# Reshaping a minibinder for a COX assembly protein

The starting design is an 80-residue minibinder that rests its first and third helices against a largely helical target, a COX assembly mitochondrial protein from Pezizomycotina.

Target sequence: MSAAPTTTATASTDPSKILNKPLPLSAAQEQQVRNTYYANVRSYCAKEIKEFADCARGKTLTSTFWCREQNNAMNRCMVSHATPEEFDKAREQWFQEQLAKRAEYEAQQKASKS

Starting design: WNFDEDEDLSLPQQSFTVKFVQDTVGELYDEGKISDSEFKEFEKKFDEFLDVRDKSGGKPSDEVDKKFLELNMLWAKLIQ

Predicted starting complex, target first:
Amino acid sequence: MSAAPTTTATASTDPSKILNKPLPLSAAQEQQVRNTYYANVRSYCAKEIKEFADCARGKTLTSTFWCREQNNAMNRCMVSHATPEEFDKAREQWFQEQLAKRAEYEAQQKASKS
Amino acid sequence: WNFDEDEDLSLPQQSFTVKFVQDTVGELYDEGKISDSEFKEFEKKFDEFLDVRDKSGGKPSDEVDKKFLELNMLWAKLIQ
Repeated sequence: MSAAPTTTATASTDPSKILNKPLPLSAAQEQQVRNTYYANVRSYCAKEIKEFADCARGKTLTSTFWCREQNNAMNRCMVSHATPEEFDKAREQWFQEQLAKRAEYEAQQKASKS
Repeated sequence: WNFDEDEDLSLPQQSFTVKFVQDTVGELYDEGKISDSEFKEFEKKFDEFLDVRDKSGGKPSDEVDKKFLELNMLWAKLIQ
């Protein structure tokens, strides 16, 4: 299934030349960067999230204040990582992932041509 | 950062967590890990929280805290 492709790609390649400033991202790319950022926060706060999830297990959604302390701990952890530095880190991670995907795609294209 | 750049990271603690929870549930839905009905249930709880928050004028209150906790508990069940 060759559905991935918006891409009849004009190889937009060779600009490795040096001018290296990031361009504005599309709305879809911005969402992907946010998802990367959220995955990082989940990883950093995994202990607090697990403790809250364990506490919530088996309780009804209408519980009045079950697990309030665990919820507060989770929220504090997540908020402590709501910083521009963490978002910038996630944006860079996302760019590195895109570069790796492009390199893998180009390697597959060469292999297919043989 | 486009997430809410006009404020200096001074996001209210609940607002950040609510965005986090909403986006995470969206990922689960996109990955097919929760059903349409589970996603709609989350959206309903999300709207209930927003309604209570708006009625409180955006200030914390016991009712806002209760709905916030209920939303987080639903999220925790959806992620496992």

On helix 1, F16 and F20 cover a patch around target Y37, Y38, V41 and M78. On helix 3, L69, N72, M73 and A76 gather around target F52. Residues belong to the binder unless marked as the target's. Every structure and outcome here is computed rather than measured.

## 1. A76→V

A76, on helix 3, touches target F52 and A53. How does a valine variant bind? More tightly than the start, by prediction, and it becomes the working design. Valine keeps the same partners and probably fills the nonpolar space beside them better.

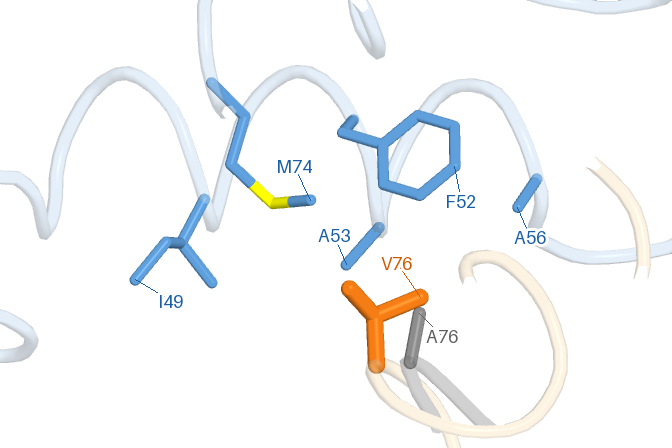
A76→V near target F52 and A53, with the old side chain gray, the new one orange and target residues blue. Only one of the repeated predictions is pictured each time, with dashes for its possible hydrogen bonds; the text goes by what most predictions agree on, which may be fewer bonds.

## 2. V76→M and I79→L

V76 meets target F52 and A53, while nearby I79 grazes target R42 and I49. Is this pair an upgrade? No, a predicted downgrade. Methionine also reaches target I49, but L79 has no lasting contact. Methionine may be too long here, though either substitution could be responsible.

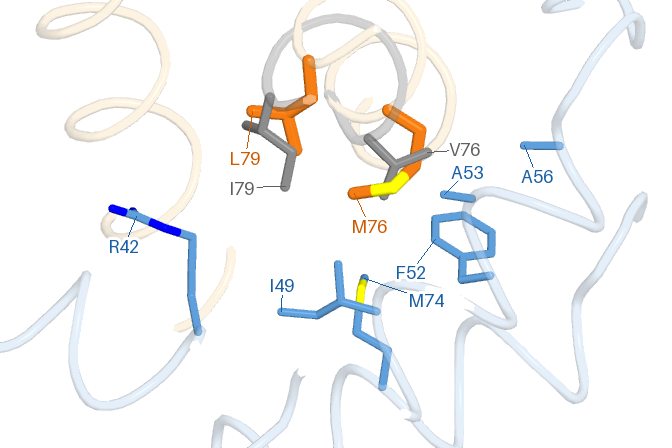
V76→M and I79→L near target R42, I49, F52 and A53.

## 3. E27→Q and K77→G

E27, on helix 1, touches target N35; K77, on helix 3, currently has no stable partner. Any effect on binding? Essentially none is predicted, so neither is kept. Glutamine still meets target N35, suggesting that this contact needs no charge.

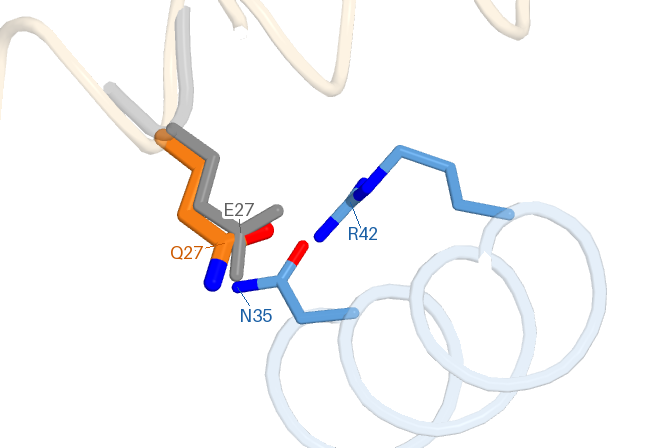
E27→Q beside target N35 and R42.

## 4. F20→H and E27→Q

F20 nestles among target Y38, V41, R42 and M78, and E27 lies against target N35. What do these substitutions do to binding? It is predicted to become far weaker, and the binder can no longer be placed reliably. Since Q27 is tolerated in trial 3, suspicion falls on the polar histidine in a mostly greasy patch.

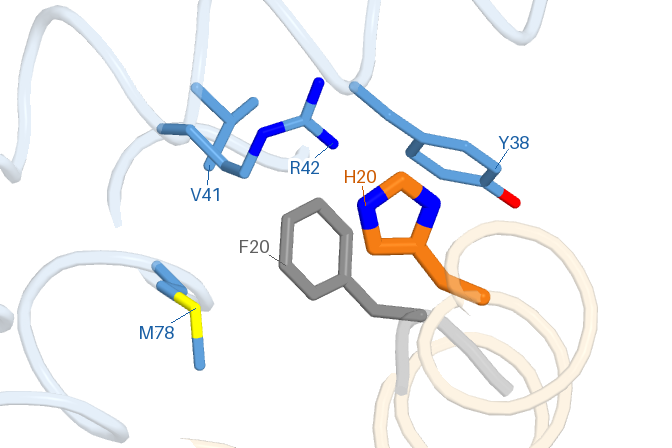
F20→H, laid onto the earlier design's pose, among target Y38, V41, R42 and M78.

## 5. T17→L and K19→D

On helix 1, T17 hydrogen-bonds to target N75 and K19 skims target Y38. Does the variant gain or lose affinity? It gains predicted affinity, and both substitutions join the working design. L17 touches target N75, M78 and V79, while D19 stays peripheral. Leucine plausibly extends the hydrophobic contact, though its effect is not isolated.

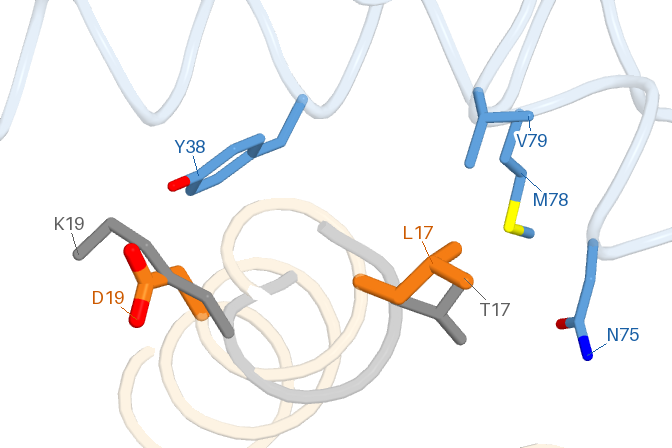
T17→L and K19→D near target Y38, N75, M78 and V79.

## 6. F16→H and N72→L

F16 lies against target Y37, Y38, V41, M78 and A82. Binder N72 touches target F52 and M74 and hydrogen-bonds to target N71 and N75. How does this variant bind? Far more weakly in the prediction, with no dependable bound arrangement. Histidine adds polarity to a nonpolar patch and leucine cannot make asparagine's side-chain hydrogen bonds, so either could be costly.

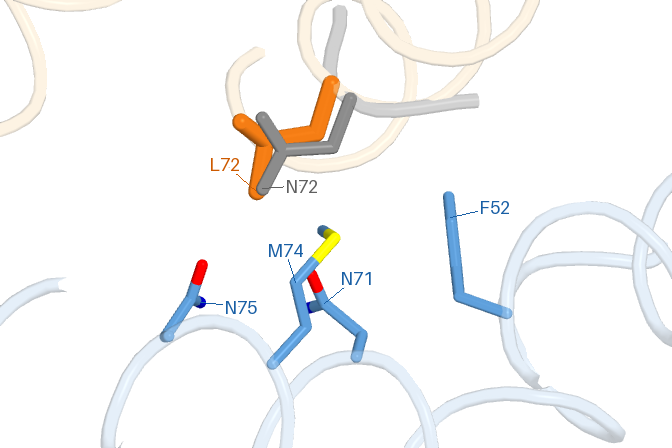
N72→L near target F52, N71, M74 and N75.

## 7. E7→Y and E41→L

Loop residue E7 brushes target R76, and E41, on helix 2, just reaches target L61. Are these an upgrade? More of a predicted sidegrade, and the working design stands. Tyrosine settles against target R76, while leucine finds no regular partner. Contacts at this edge may count for little.

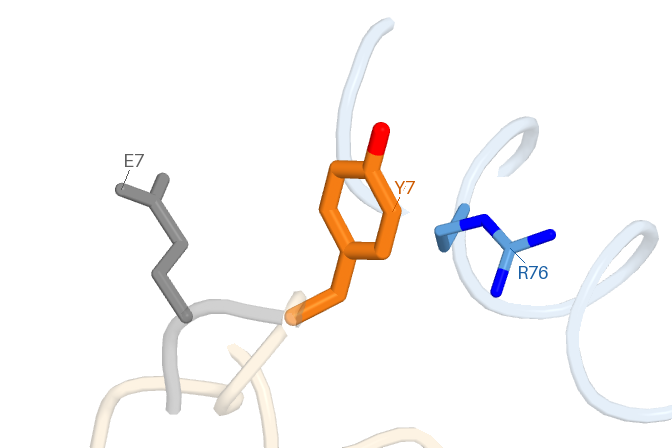
E7→Y beside target R76.

## 8. F3→Y and E70→K

Loop residue F3 lightly touches target N72 and R76; E70, on helix 3, grazes target L61. Does binding shift? The prediction hardly moves, and neither is retained. Y3 makes no persistent contact, while K70 lies against target L61 and T64. That added contact brings no evident benefit.

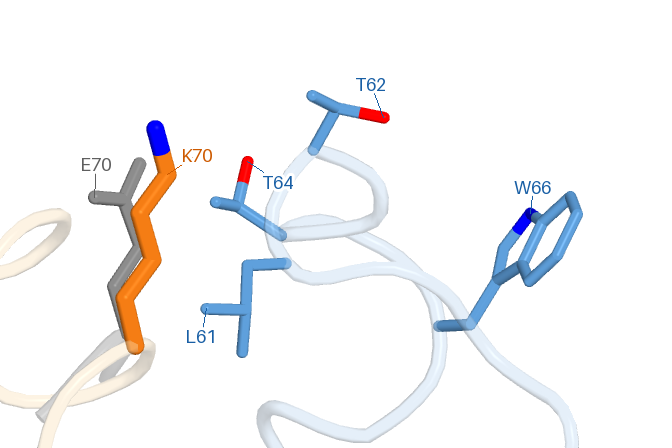
E70→K near target L61, T62, T64 and W66.

## 9. L69→W and V76→F

On helix 3, L69 touches target F52 and N71, and V76 meets target F52 and A53. What follows from enlarging both? Modelled binding becomes weaker. Tryptophan leaves target F52 for F65 and W66, hydrogen-bonding to the latter's backbone, while F76 keeps valine's partners. The bulky rings may stop the helix from seating well.

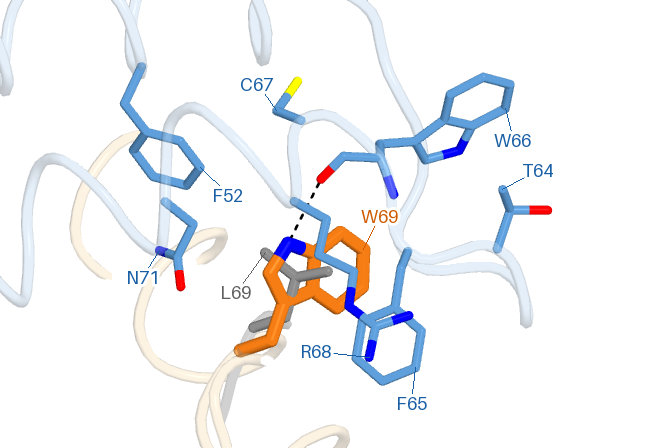
L69→W near target F52, F65, W66 and N71.

## 10. L17→H and V76→F

L17 rests on target N75, M78 and V79, and V76 on target F52 and A53. Is affinity gained or lost? A large loss is predicted, with no trustworthy placement of the binder. Polarity at 17 and bulk at 76 could disturb both contact helices at once.

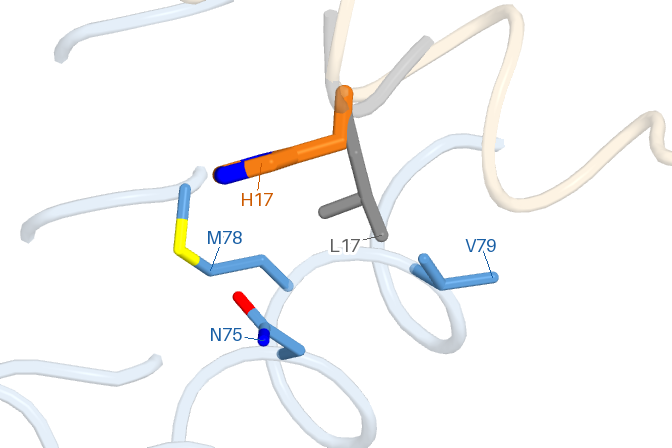
L17→H near target N75, M78 and V79.

## 11. F16→I and E27→K

F16 spreads across target Y37, Y38, V41, M78 and A82, while E27 touches target N35. How does the variant compare? It is predicted to bind much as the working design does, and is set aside. K27 still meets target N35, but I16 only grazes target A82. The contacts do not explain why losing the ring costs so little.

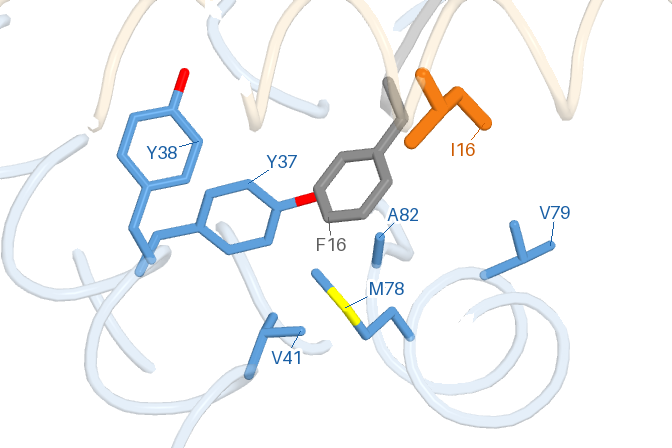
F16→I among target Y37, Y38, V41, M78 and A82.

## 12. E27→D and K66→M

E27 sits against target N35, and K66, on helix 3, has no consistent partner. Is this an upgrade? No, a computed sidegrade that is not carried forward. Aspartate hydrogen-bonds to target N35 and methionine skims target T64. Position 27 seems tolerant of changes in both length and charge.

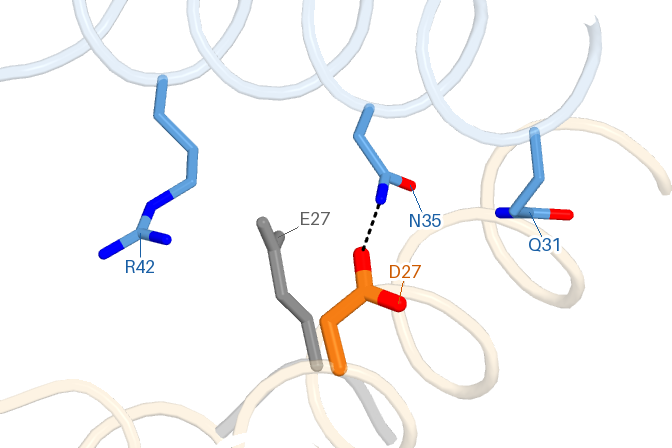
E27→D near target Q31, N35 and R42.

## 13. F68→Y and V76→F

F68, on helix 3, brushes target N75, and V76 touches target F52 and A53. What happens to binding? It is predicted to suffer badly. Y68 hydrogen-bonds to target N75, but binder N72 loses its own bond to that residue. F76 keeps valine's partners. Competition from tyrosine, crowding at 76, or both may be responsible.

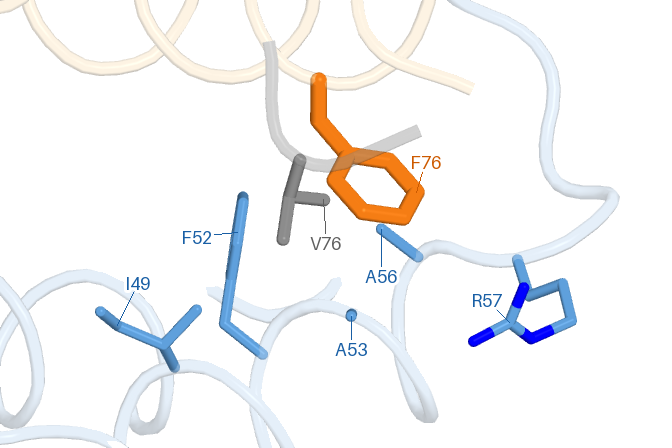
V76→F near target I49, F52, A53 and A56.

## 14. M73→I

M73, on helix 3, lies against target F52 and A56. What difference does isoleucine make? Predicted binding is about unchanged, so methionine stays. Isoleucine keeps those partners and adds target L61, suggesting that either hydrophobic shape suits this spot.

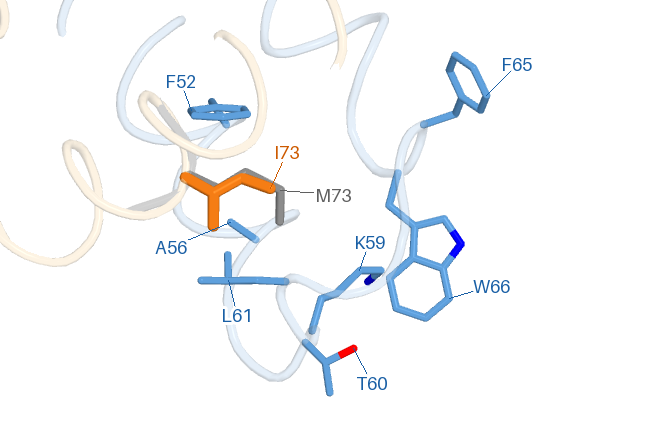
M73→I near target F52, A56 and L61.

## 15. D23→N and L69→A

D23, on helix 1, touches target Y38, and L69 meets target F52 and N71. Does affinity rise or fall? It is predicted to rise, and both substitutions enter the working design. N23 adds a hydrogen bond to target Q31, A69 touches target T64, and binder F3 settles against target T64 and R68. The new bond may help, or alanine may make room for the binder's N-terminal loop.

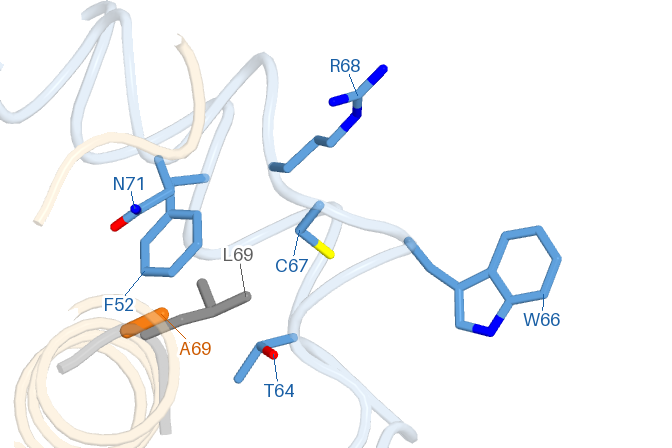
L69→A near target F52, T64, R68 and N71.

## 16. L17→M and E41→R

L17 contacts target N75, M78 and V79, while E41 grazes target L61. How does this variant bind? More weakly than the working design, by prediction. M17 keeps leucine's partners and R41 leans on target L61, but binder N2 and F3 lose contacts. That loosened loop may explain the decline, though neither substitution is tested alone.

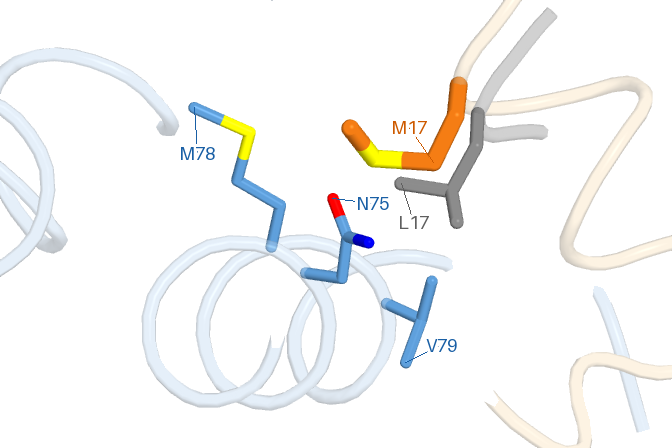
L17→M near target N75, M78 and V79.

## What this target wants from a binder

The best design comes from trial 15 and carries T17→L, K19→D, D23→N, L69→A and A76→V. It is predicted to bind far better than the start, with a confidently modelled interface.

Final sequence: WNFDEDEDLSLPQQSFLVDFVQNTVGELYDEGKISDSEFKEFEKKFDEFLDVRDKSGGKPSDEVDKKFAELNMLWVKLIQ

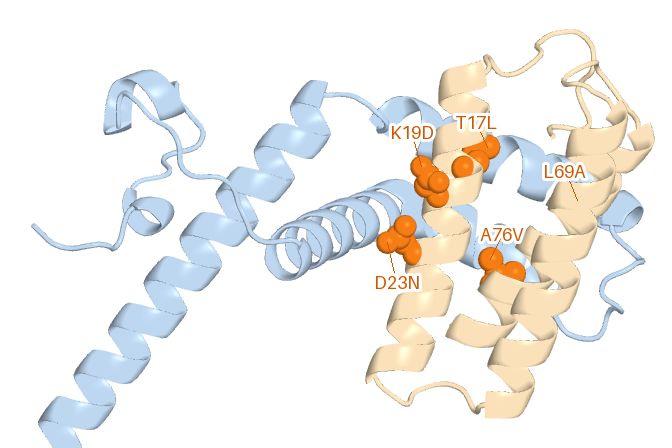
The final complex, with the target pale blue, the binder pale orange and side chains that differ from the start as orange spheres.

On helix 1, the predictions favor hydrophobic side chains at 16, 17 and 20, covering target Y38, V41, M78 and V79. The favored set is F16, L17 and F20, with isoleucine tolerated at 16. Polar N23 and T24 hydrogen-bond to target Q31 and R42, while position 27 accepts several polar or charged residues.

On helix 3, they favor modest size: valine at 76, methionine or isoleucine at 73, and alanine at 69, at least alongside N23. Binder N72 supplies hydrogen bonds to target N71 and N75, and W75, never varied, covers target I49, M74 and M78.

The predictions disfavor variants with histidine at 16, 17 or 20, methionine at 17, tyrosine at 68, tryptophan at 69, leucine at 72, or methionine or phenylalanine at 76. Each comes paired with another substitution, so individual blame is uncertain, but the pattern favors keeping helix 1's central patch nonpolar and adding no further bulk to helix 3.